# A nanobody against a streptococcal Tdi1 immunity protein

The site poses a problem of mixed chemistry: a nanobody must cover exposed tyrosines and leucines while accommodating the polar and charged groups among them. The target is a Tdi1 domain-containing type VI secretion immunity protein from Streptococcus, possibly one domain of it, and the site comprises a loop and neighbouring helices. All structures and outcomes here are computational predictions, and none comes from experiment.

Target sequence: MSFFNLFKKQKETELFAHFLRKFPPGKQISNISAEQLANYNHRLPQELQDFLLQHGERELADGLLTIINPKDYQGTLNAWLGQDTLDRIPLFKTAFGDLIYYRHLDDTTSDIALLDIHYRQTPVLAYQWQDFFSQLALEDQFTTDLLKQPLYQEAVKSLGPLAPNECYFFTPALVFGGSEQADYLDKGDLLVHHHILQNAV

Starting nanobody: QVQLVESGGGLVQAGGSLRLSCAASGISISRNEMAWYRQDPGKQRALVARIAVFGMTKYDDSVKGRFTISRDNAKNTVHLQMNSLKPEDTAVYYCNALLNQNGQDYWGQGTQVTVSS

The predicted pose of the binder on its target:
Amino acid sequence: MSFFNLFKKQKETELFAHFLRKFPPGKQISNISAEQLANYNHRLPQELQDFLLQHGERELADGLLTIINPKDYQGTLNAWLGQDTLDRIPLFKTAFGDLIYYRHLDDTTSDIALLDIHYRQTPVLAYQWQDFFSQLALEDQFTTDLLKQPLYQEAVKSLGPLAPNECYFFTPALVFGGSEQADYLDKGDLLVHHHILQNAV
Amino acid sequence: QVQLVESGGGLVQAGGSLRLSCAASGISISRNEMAWYRQDPGKQRALVARIAVFGMTKYDDSVKGRFTISRDNAKNTVHLQMNSLKPEDTAVYYCNALLNQNGQDYWGQGTQVTVSS
Repeated sequence: MSFFNLFKKQKETELFAHFLRKFPPGKQISNISAEQLANYNHRLPQELQDFLLQHGERELADGLLTIINPKDYQGTLNAWLGQDTLDRIPLFKTAFGDLIYYRHLDDTTSDIALLDIHYRQTPVLAYQWQDFFSQLALEDQFTTDLLKQPLYQEAVKSLGPLAPNECYFFTPALVFGGSEQADYLDKGDLLVHHHILQNAV
Repeated sequence: QVQLVESGGGLVQAGGSLRLSCAASGISISRNEMAWYRQDPGKQRALVARIAVFGMTKYDDSVKGRFTISRDNAKNTVHLQMNSLKPEDTAVYYCNALLNQNGQDYWGQGTQVTVSS
């Protein structure tokens, strides 16, 4: 192993360490196996595969963010995107049912995007996947605005904690005139809610 | 309806500065990727700078260190600060918003930037 390759691996390990200090790992929900990730070989960087293997499906920061098994969310993500692909790889879910996913664009180009189920958009978050962990996720605005931490705290208080397959959402949905306020919150099965929103006009 | 209106272009001497503004209506810039493109006569539009929804930026190599894209979510406005301008920066500059609705995006009318030597 070359000396430069060792330095590169150490820097990438430190990158995840900073992220996990801000979003401390909670109890593991389930394992993620190398067999389950095999379809993402040549798409998902080995560093991200190792991250998933090491942590499994796991709540971060008391459930504000969750590391997910990509296989369980690939179907719903593909439905939102209108394409059957392995080049869009879900890595995290938020407490409000959004997905954060890796985009394999070509052999040298990748980025990180958000599936915003409530506004029905898929904006790019970071233009290199490392910058998501080293810069964007460490910003206070990521926690307060994207993850909606203040509203999350109200949701836990009024509706109780989420089961692993649940998310909070808005009733009525935001696209039908709902509001991002605690009085409009409900909770339920994440994949069912994705299906409902996907079929909303 | 979505509308993007650019302003701030004009004629400037090499080494000078301009600040372009893009006022958006009908969309929230806080939830969309915003960008500035340039167009030379007879050519396709080329990316100059982009800003992701939570502030990550990317620049064409030719403008790095001289141009800065920024946004003001409260005013629903995107800016391009153009410093150390060169005659090669002469082009029509367009504001762009990209929505993930079947690749739909929106463009402003463009603003001319002319840099004299």

Residues are numbered sequentially along each chain, without an antibody numbering scheme. Mutations always refer to the binder.

## The binder's CDR loops and the target's Tyr119–Tyr127 stretch

The p.Arg31Lys+p.Asn100Lys change seems to hurt predicted binding. In CDR1, Arg31 lies against target Tyr119 and forms a salt bridge with target Glu180. The shorter lysine keeps only the tyrosine contact, while Lys100 in CDR3 loses asparagine's faint touch on target Arg120 and Thr122. New contacts with target Val124 and Arg120 through other residues apparently do not compensate.

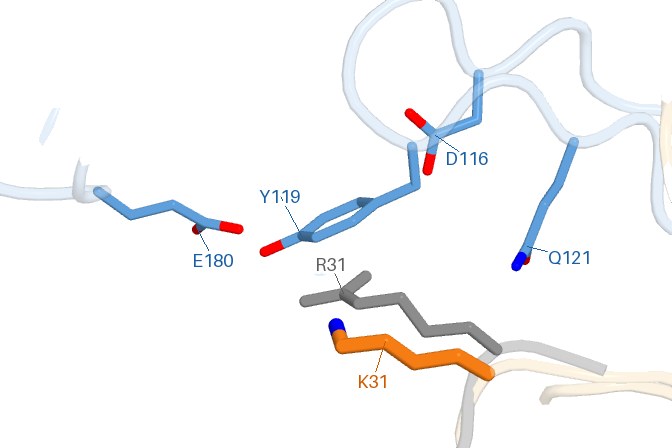
Close-up of p.Arg31Lys near target Tyr119 and Glu180, with the old side chain gray, the new one orange and target residues blue. Here and below, any dashes link polar atoms that lie close in one sampled model; the text counts only contacts that most of the models share.

The p.Arg50Phe+p.Asn100Glu variant is predicted to bind far more weakly than the best design so far. Arg50 in CDR2 normally rests on target Tyr127, and phenylalanine offers a rigid ring in place of its flexible, charged chain. The variant cannot be placed reliably, so neither mutation can be singled out.

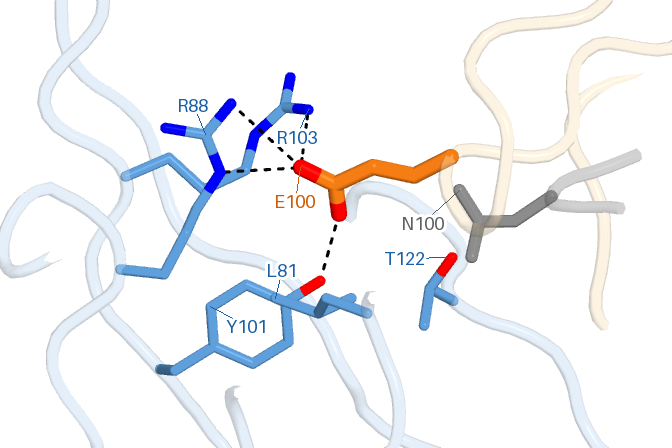
Position of p.Asn100Glu, with target Arg88, Arg103 and Thr122.

By the model's reckoning, p.Arg31Asn+p.Arg50Leu is a much weaker binder than the best design so far. No dependable binding mode emerges. The arginines that meet target Tyr119 and Tyr127 both become shorter and neutral, plausibly sacrificing reach and the attraction between a cation and an aromatic ring.

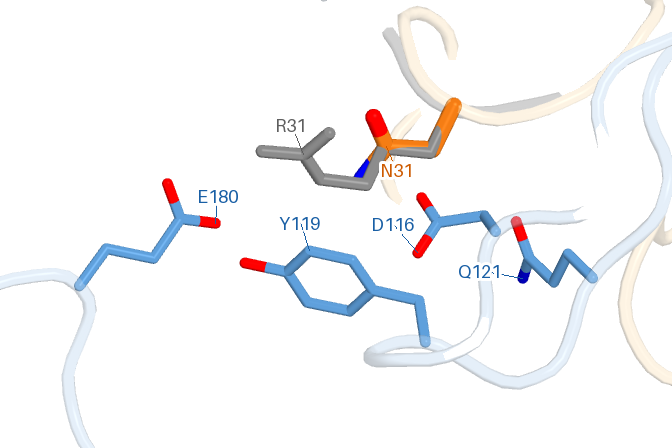
The p.Arg31Asn mutation overlaid on the earlier design's pose, near target Tyr119 and Glu180.

Variant p.Met56Lys+p.Thr57Leu behaves in the prediction as a severely compromised binder. Met56 in CDR2 nestles among target Ala126, Asp131, Gln135 and Leu136, whereas Thr57 only grazes target Tyr127. The new arrangement is uncertain, but burying a charge in methionine's partly nonpolar niche could be costly.

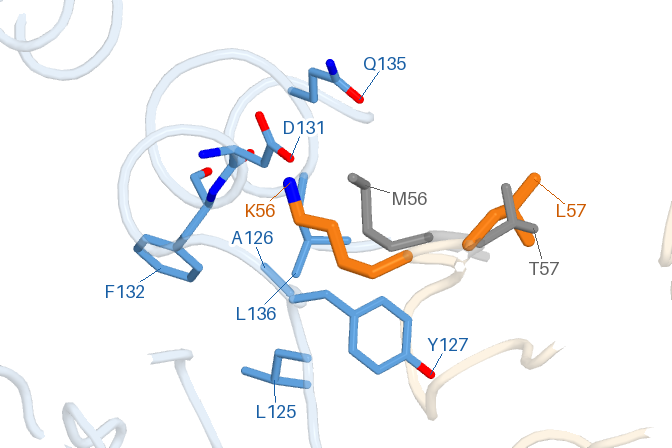
The p.Met56Lys+p.Thr57Leu mutations overlaid on the earlier design's pose, near target Tyr127, Asp131 and Leu136.

The p.Arg31Gly+p.Leu99Tyr change appears to weaken modelled binding. Glycine has no side chain to reach target Tyr119 or Glu180 and merely brushes target Gln121. In CDR3, Tyr99 loses leucine's marginal contact with Gln121, so the larger ring adds no visible support.

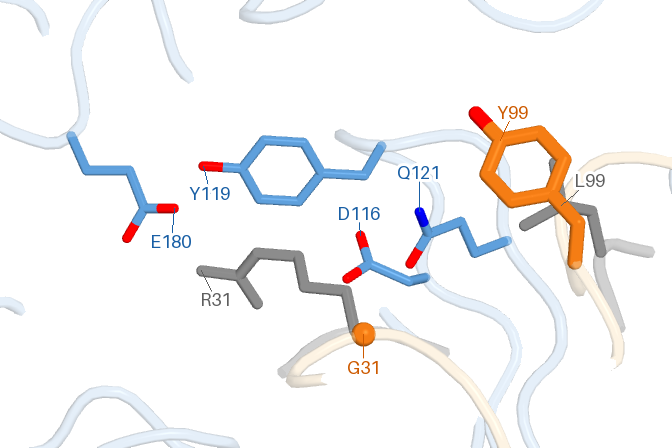
View of p.Arg31Gly+p.Leu99Tyr with target Tyr119, Gln121 and Glu180.

## CDR2 and its flanking contacts

The p.Arg31Leu+p.Val53Trp variant is expected to bind far more weakly than the best design so far. Its position on the target is unresolved. Leucine cannot form Arg31's salt bridge, and tryptophan may be too bulky where the compact Val53 of CDR2 meets target Pro123.

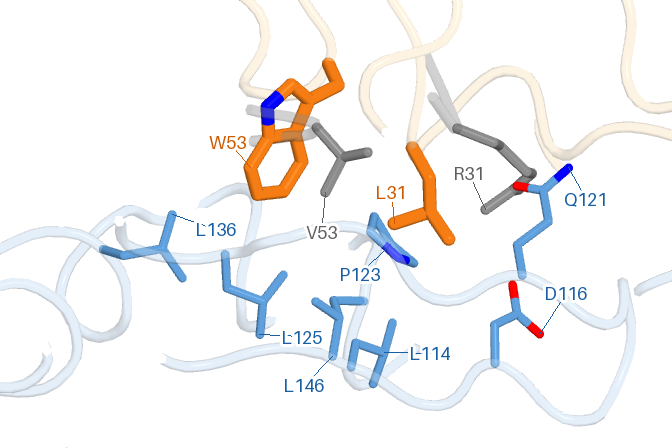
View of p.Arg31Leu+p.Val53Trp with target Gln121, Pro123 and Leu125.

According to the model, p.Arg31Ile+p.Phe54Lys is a much poorer binder than the best design so far, and it finds no convincing placement. Phe54 in CDR2 covers target Leu125, Leu136 and Leu146, a hydrophobic patch that should suit lysine badly. The simultaneous loss of Arg31 may also contribute.

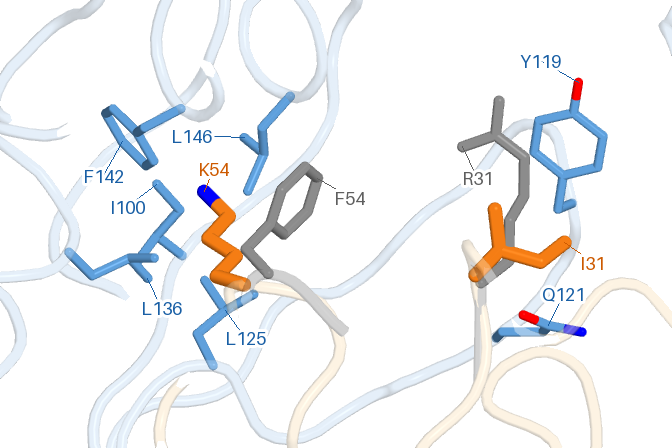
The p.Arg31Ile+p.Phe54Lys mutations overlaid on the earlier design's pose, near target Tyr119, Leu125 and Leu146.

Variant p.Thr57Val+p.Leu99Asp behaves computationally as an improved binder and becomes the best design so far, so both mutations are carried forward. Valine grazes target Tyr127 just as threonine does, Asp99 has no persistent partner, and binder Phe54 loses target Leu136. These contacts do not explain the gain. Arg31 now rests on target Tyr119 without the salt bridge.

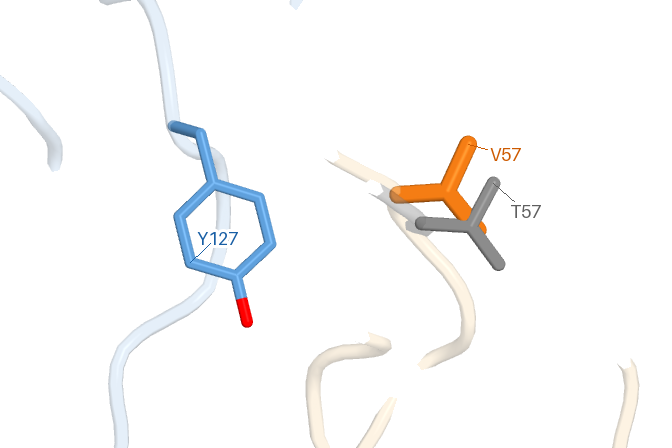
Close-up of p.Thr57Val beside target Tyr127.

The p.Arg31Gly+p.Ile51Tyr change seems to damage predicted binding badly, leaving no trustworthy complex. Glycine removes the side chain that meets target Tyr119. Ile51 in CDR2 hardly reaches target Tyr127, so a large ring there might act by disturbing the binder's own loop.

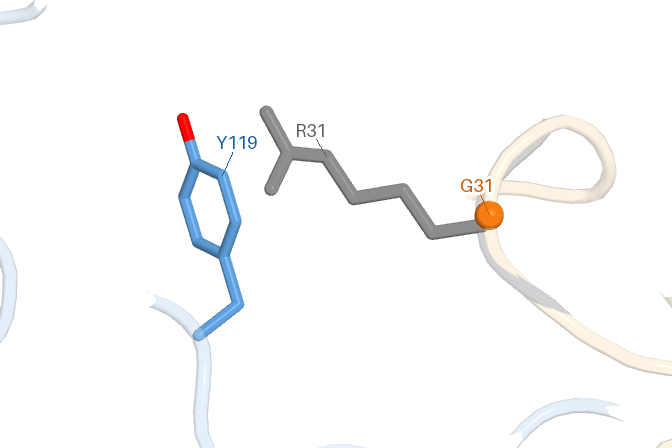
The p.Arg31Gly mutation overlaid on the earlier design's pose, beside target Tyr119.

The p.Arg31Lys+p.Arg50Gln variant is predicted to show weaker binding than the best design so far. Gln50 still lies against target Tyr127, but Lys31 leaves target Tyr119 and only skims target Gln121. Positive charge alone may therefore be an incomplete substitute for arginine's flat guanidinium group, although the change at position 50 could share the cost.

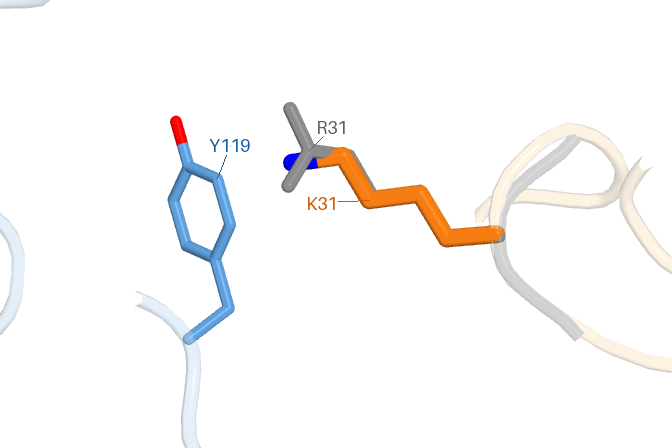
Close-up of p.Arg31Lys with target Tyr119.

By the model's reckoning, p.Glu33Ala+p.Val53Leu binds far less well than the best design so far. Glu33 in CDR1 both touches and hydrogen-bonds to target Tyr127, and alanine's side chain cannot make that bond. Leucine also adds bulk beside target Pro123. With no reliable geometry for the variant, either explanation remains possible.

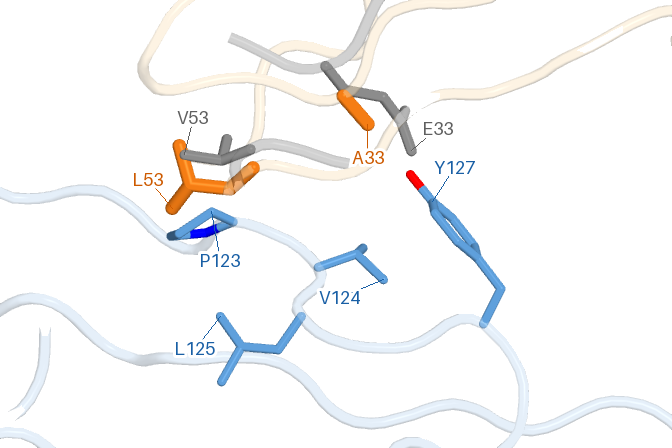
View of p.Glu33Ala+p.Val53Leu with target Pro123 and Tyr127.

Variant p.Arg31Ile+p.Lys58Arg is modelled as a heavily compromised binder with no settled position on the target. Short, branched isoleucine may fail to reproduce Arg31's contact with target Tyr119. At the end of CDR2, arginine keeps the charge of Lys58 but brings a broader tip to target Tyr127.

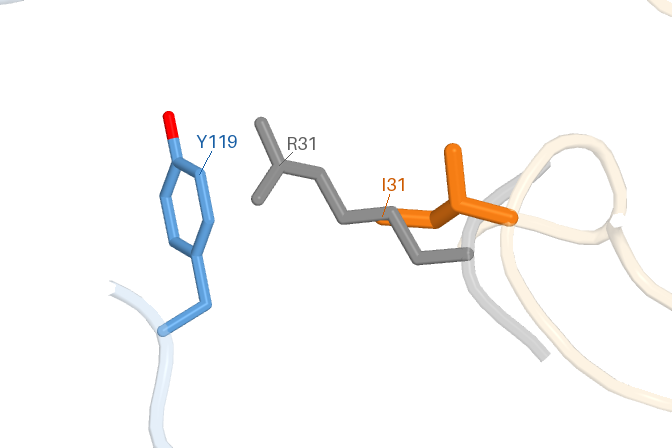
The p.Arg31Ile mutation overlaid on the earlier design's pose, with target Tyr119.

## CDR3 and the target's loop–helix junction

The p.Lys58Glu+p.Gln101Thr change seems to help predicted binding, and both mutations pass into the new best design so far. Glu58 still rests on target Tyr127 despite the charge reversal, so that contact does not require a cation. In CDR3, Thr101 replaces glutamine's simple packing against target Gln121 with a hydrogen bond, a plausible but unisolated source of the gain.

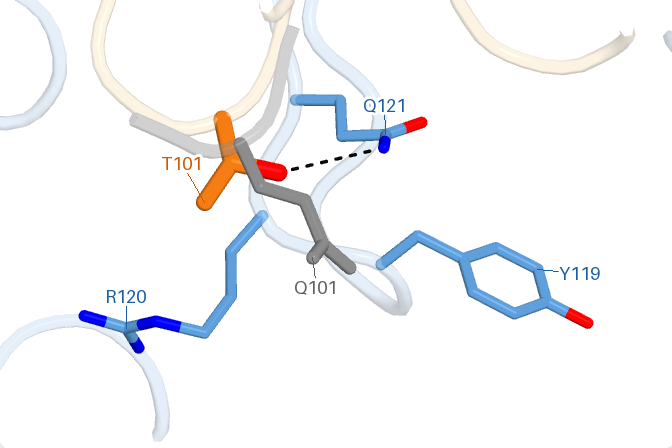
Close-up of p.Gln101Thr near target Arg120 and Gln121.

The p.Phe54Tyr+p.Asn100Ser variant is expected to bind more strongly than the best design so far and replaces it, with both mutations kept. Tyr54 retains phenylalanine's current partners, target Leu125, Gln141, Asp145 and Leu146. Ser100 likewise retains asparagine's contacts with target Gln121 and Pro123 and its backbone-to-backbone hydrogen bond with target Thr122. The tyrosine hydroxyl may suit the patch's polar rim, but the unchanged contacts leave the cause open.

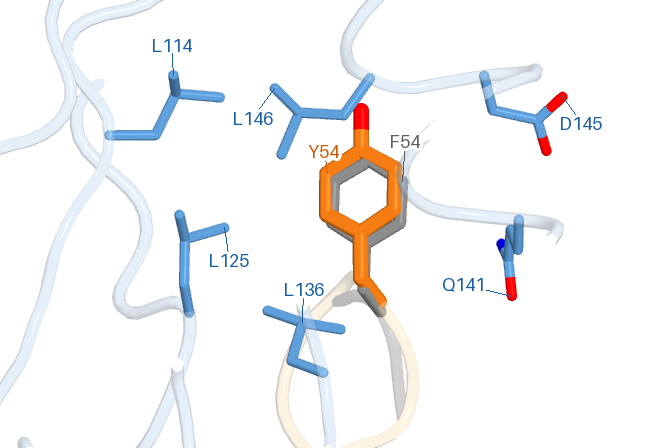
Close-up of p.Phe54Tyr among target Leu125, Gln141, Asp145 and Leu146.

In the model's estimate, p.Glu33Tyr+p.Met56Asn is a far weaker binder than the best design so far, and its placement is uncertain. A bulky ring replaces the carboxylate that meets target Tyr127. Asparagine, shorter and more polar than methionine, probably fills the niche by target Ala126 and Leu136 poorly.

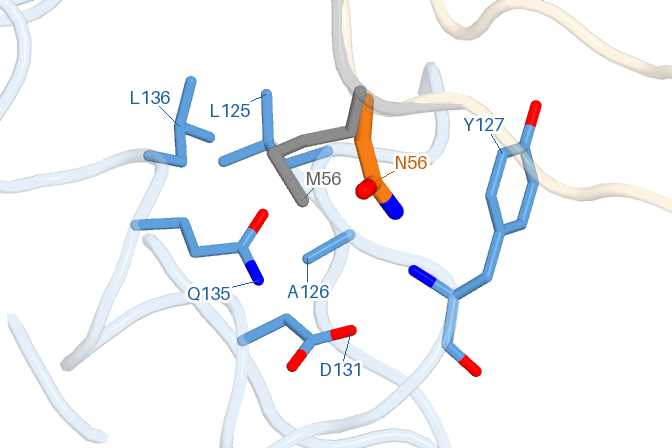
The p.Met56Asn mutation overlaid on the earlier design's pose, near target Ala126, Gln135 and Leu136.

Variant p.Ala52Gly+p.Met56Ala behaves in the calculation as a greatly compromised binder. In CDR2, Gly52 keeps alanine's backbone hydrogen bond to target Tyr127 but loses its packing there. Ala56 touches Tyr127 and gives up all of methionine's partners. Binder Ser100 also loses target Pro123 and the backbone bond to Thr122, suggesting that trimming CDR2 loosens the wider interface.

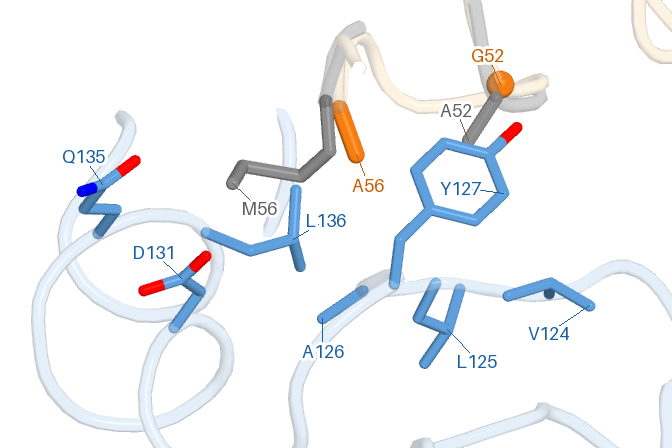
View of p.Ala52Gly+p.Met56Ala with target Ala126, Tyr127 and Leu136.

## The assembled interface

The best design overall carries p.Phe54Tyr+p.Thr57Val+p.Lys58Glu+p.Leu99Asp+p.Asn100Ser+p.Gln101Thr. It is predicted to bind far better than the starting nanobody, and its interface is modelled with confidence.

Final nanobody: QVQLVESGGGLVQAGGSLRLSCAASGISISRNEMAWYRQDPGKQRALVARIAVYGMVEYDDSVKGRFTISRDNAKNTVHLQMNSLKPEDTAVYYCNALDSTNGQDYWGQGTQVTVSS

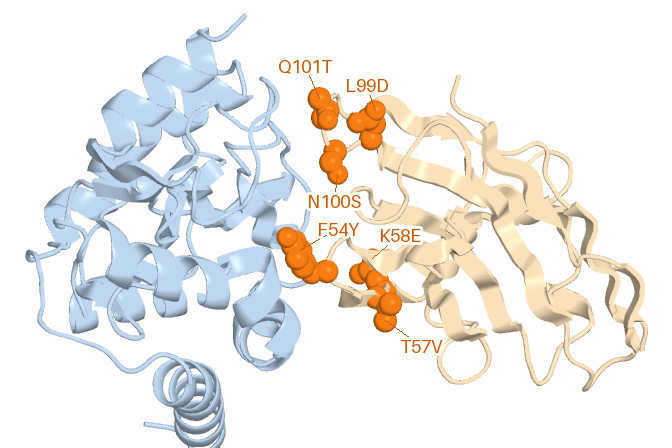
The whole final complex, with the target pale blue, the binder pale orange and side chains that differ from the start as orange spheres.

The predictions favor a binder that surrounds target Tyr127, with hydrogen bonds from Glu33 and the Ala52 backbone and packing from Arg50 and Glu58. They favor arginine at binder position 31, which in the final model both lies against and hydrogen-bonds to target Tyr119. In CDR2 they prefer compact valine at 53 against target Pro123, an aromatic ring at 54 over target Leu125 and Leu146, and long, uncharged methionine at 56 between target Ala126 and Leu136. In CDR3, small polar residues suit the target loop, with Ser100 pairing with the Thr122 backbone and Thr101 bonding to Gln121. Val57 and Asp99 accompany a predicted gain without an evident contact role.

Because every variant pairs its mutations, individual preferences remain inferences. On that basis, the predictions argue against replacing the binder's Arg31, Glu33 or Arg50, enlarging positions 51 or 53, putting lysine at 54 or 56, and shortening the side chains at 52 and 56.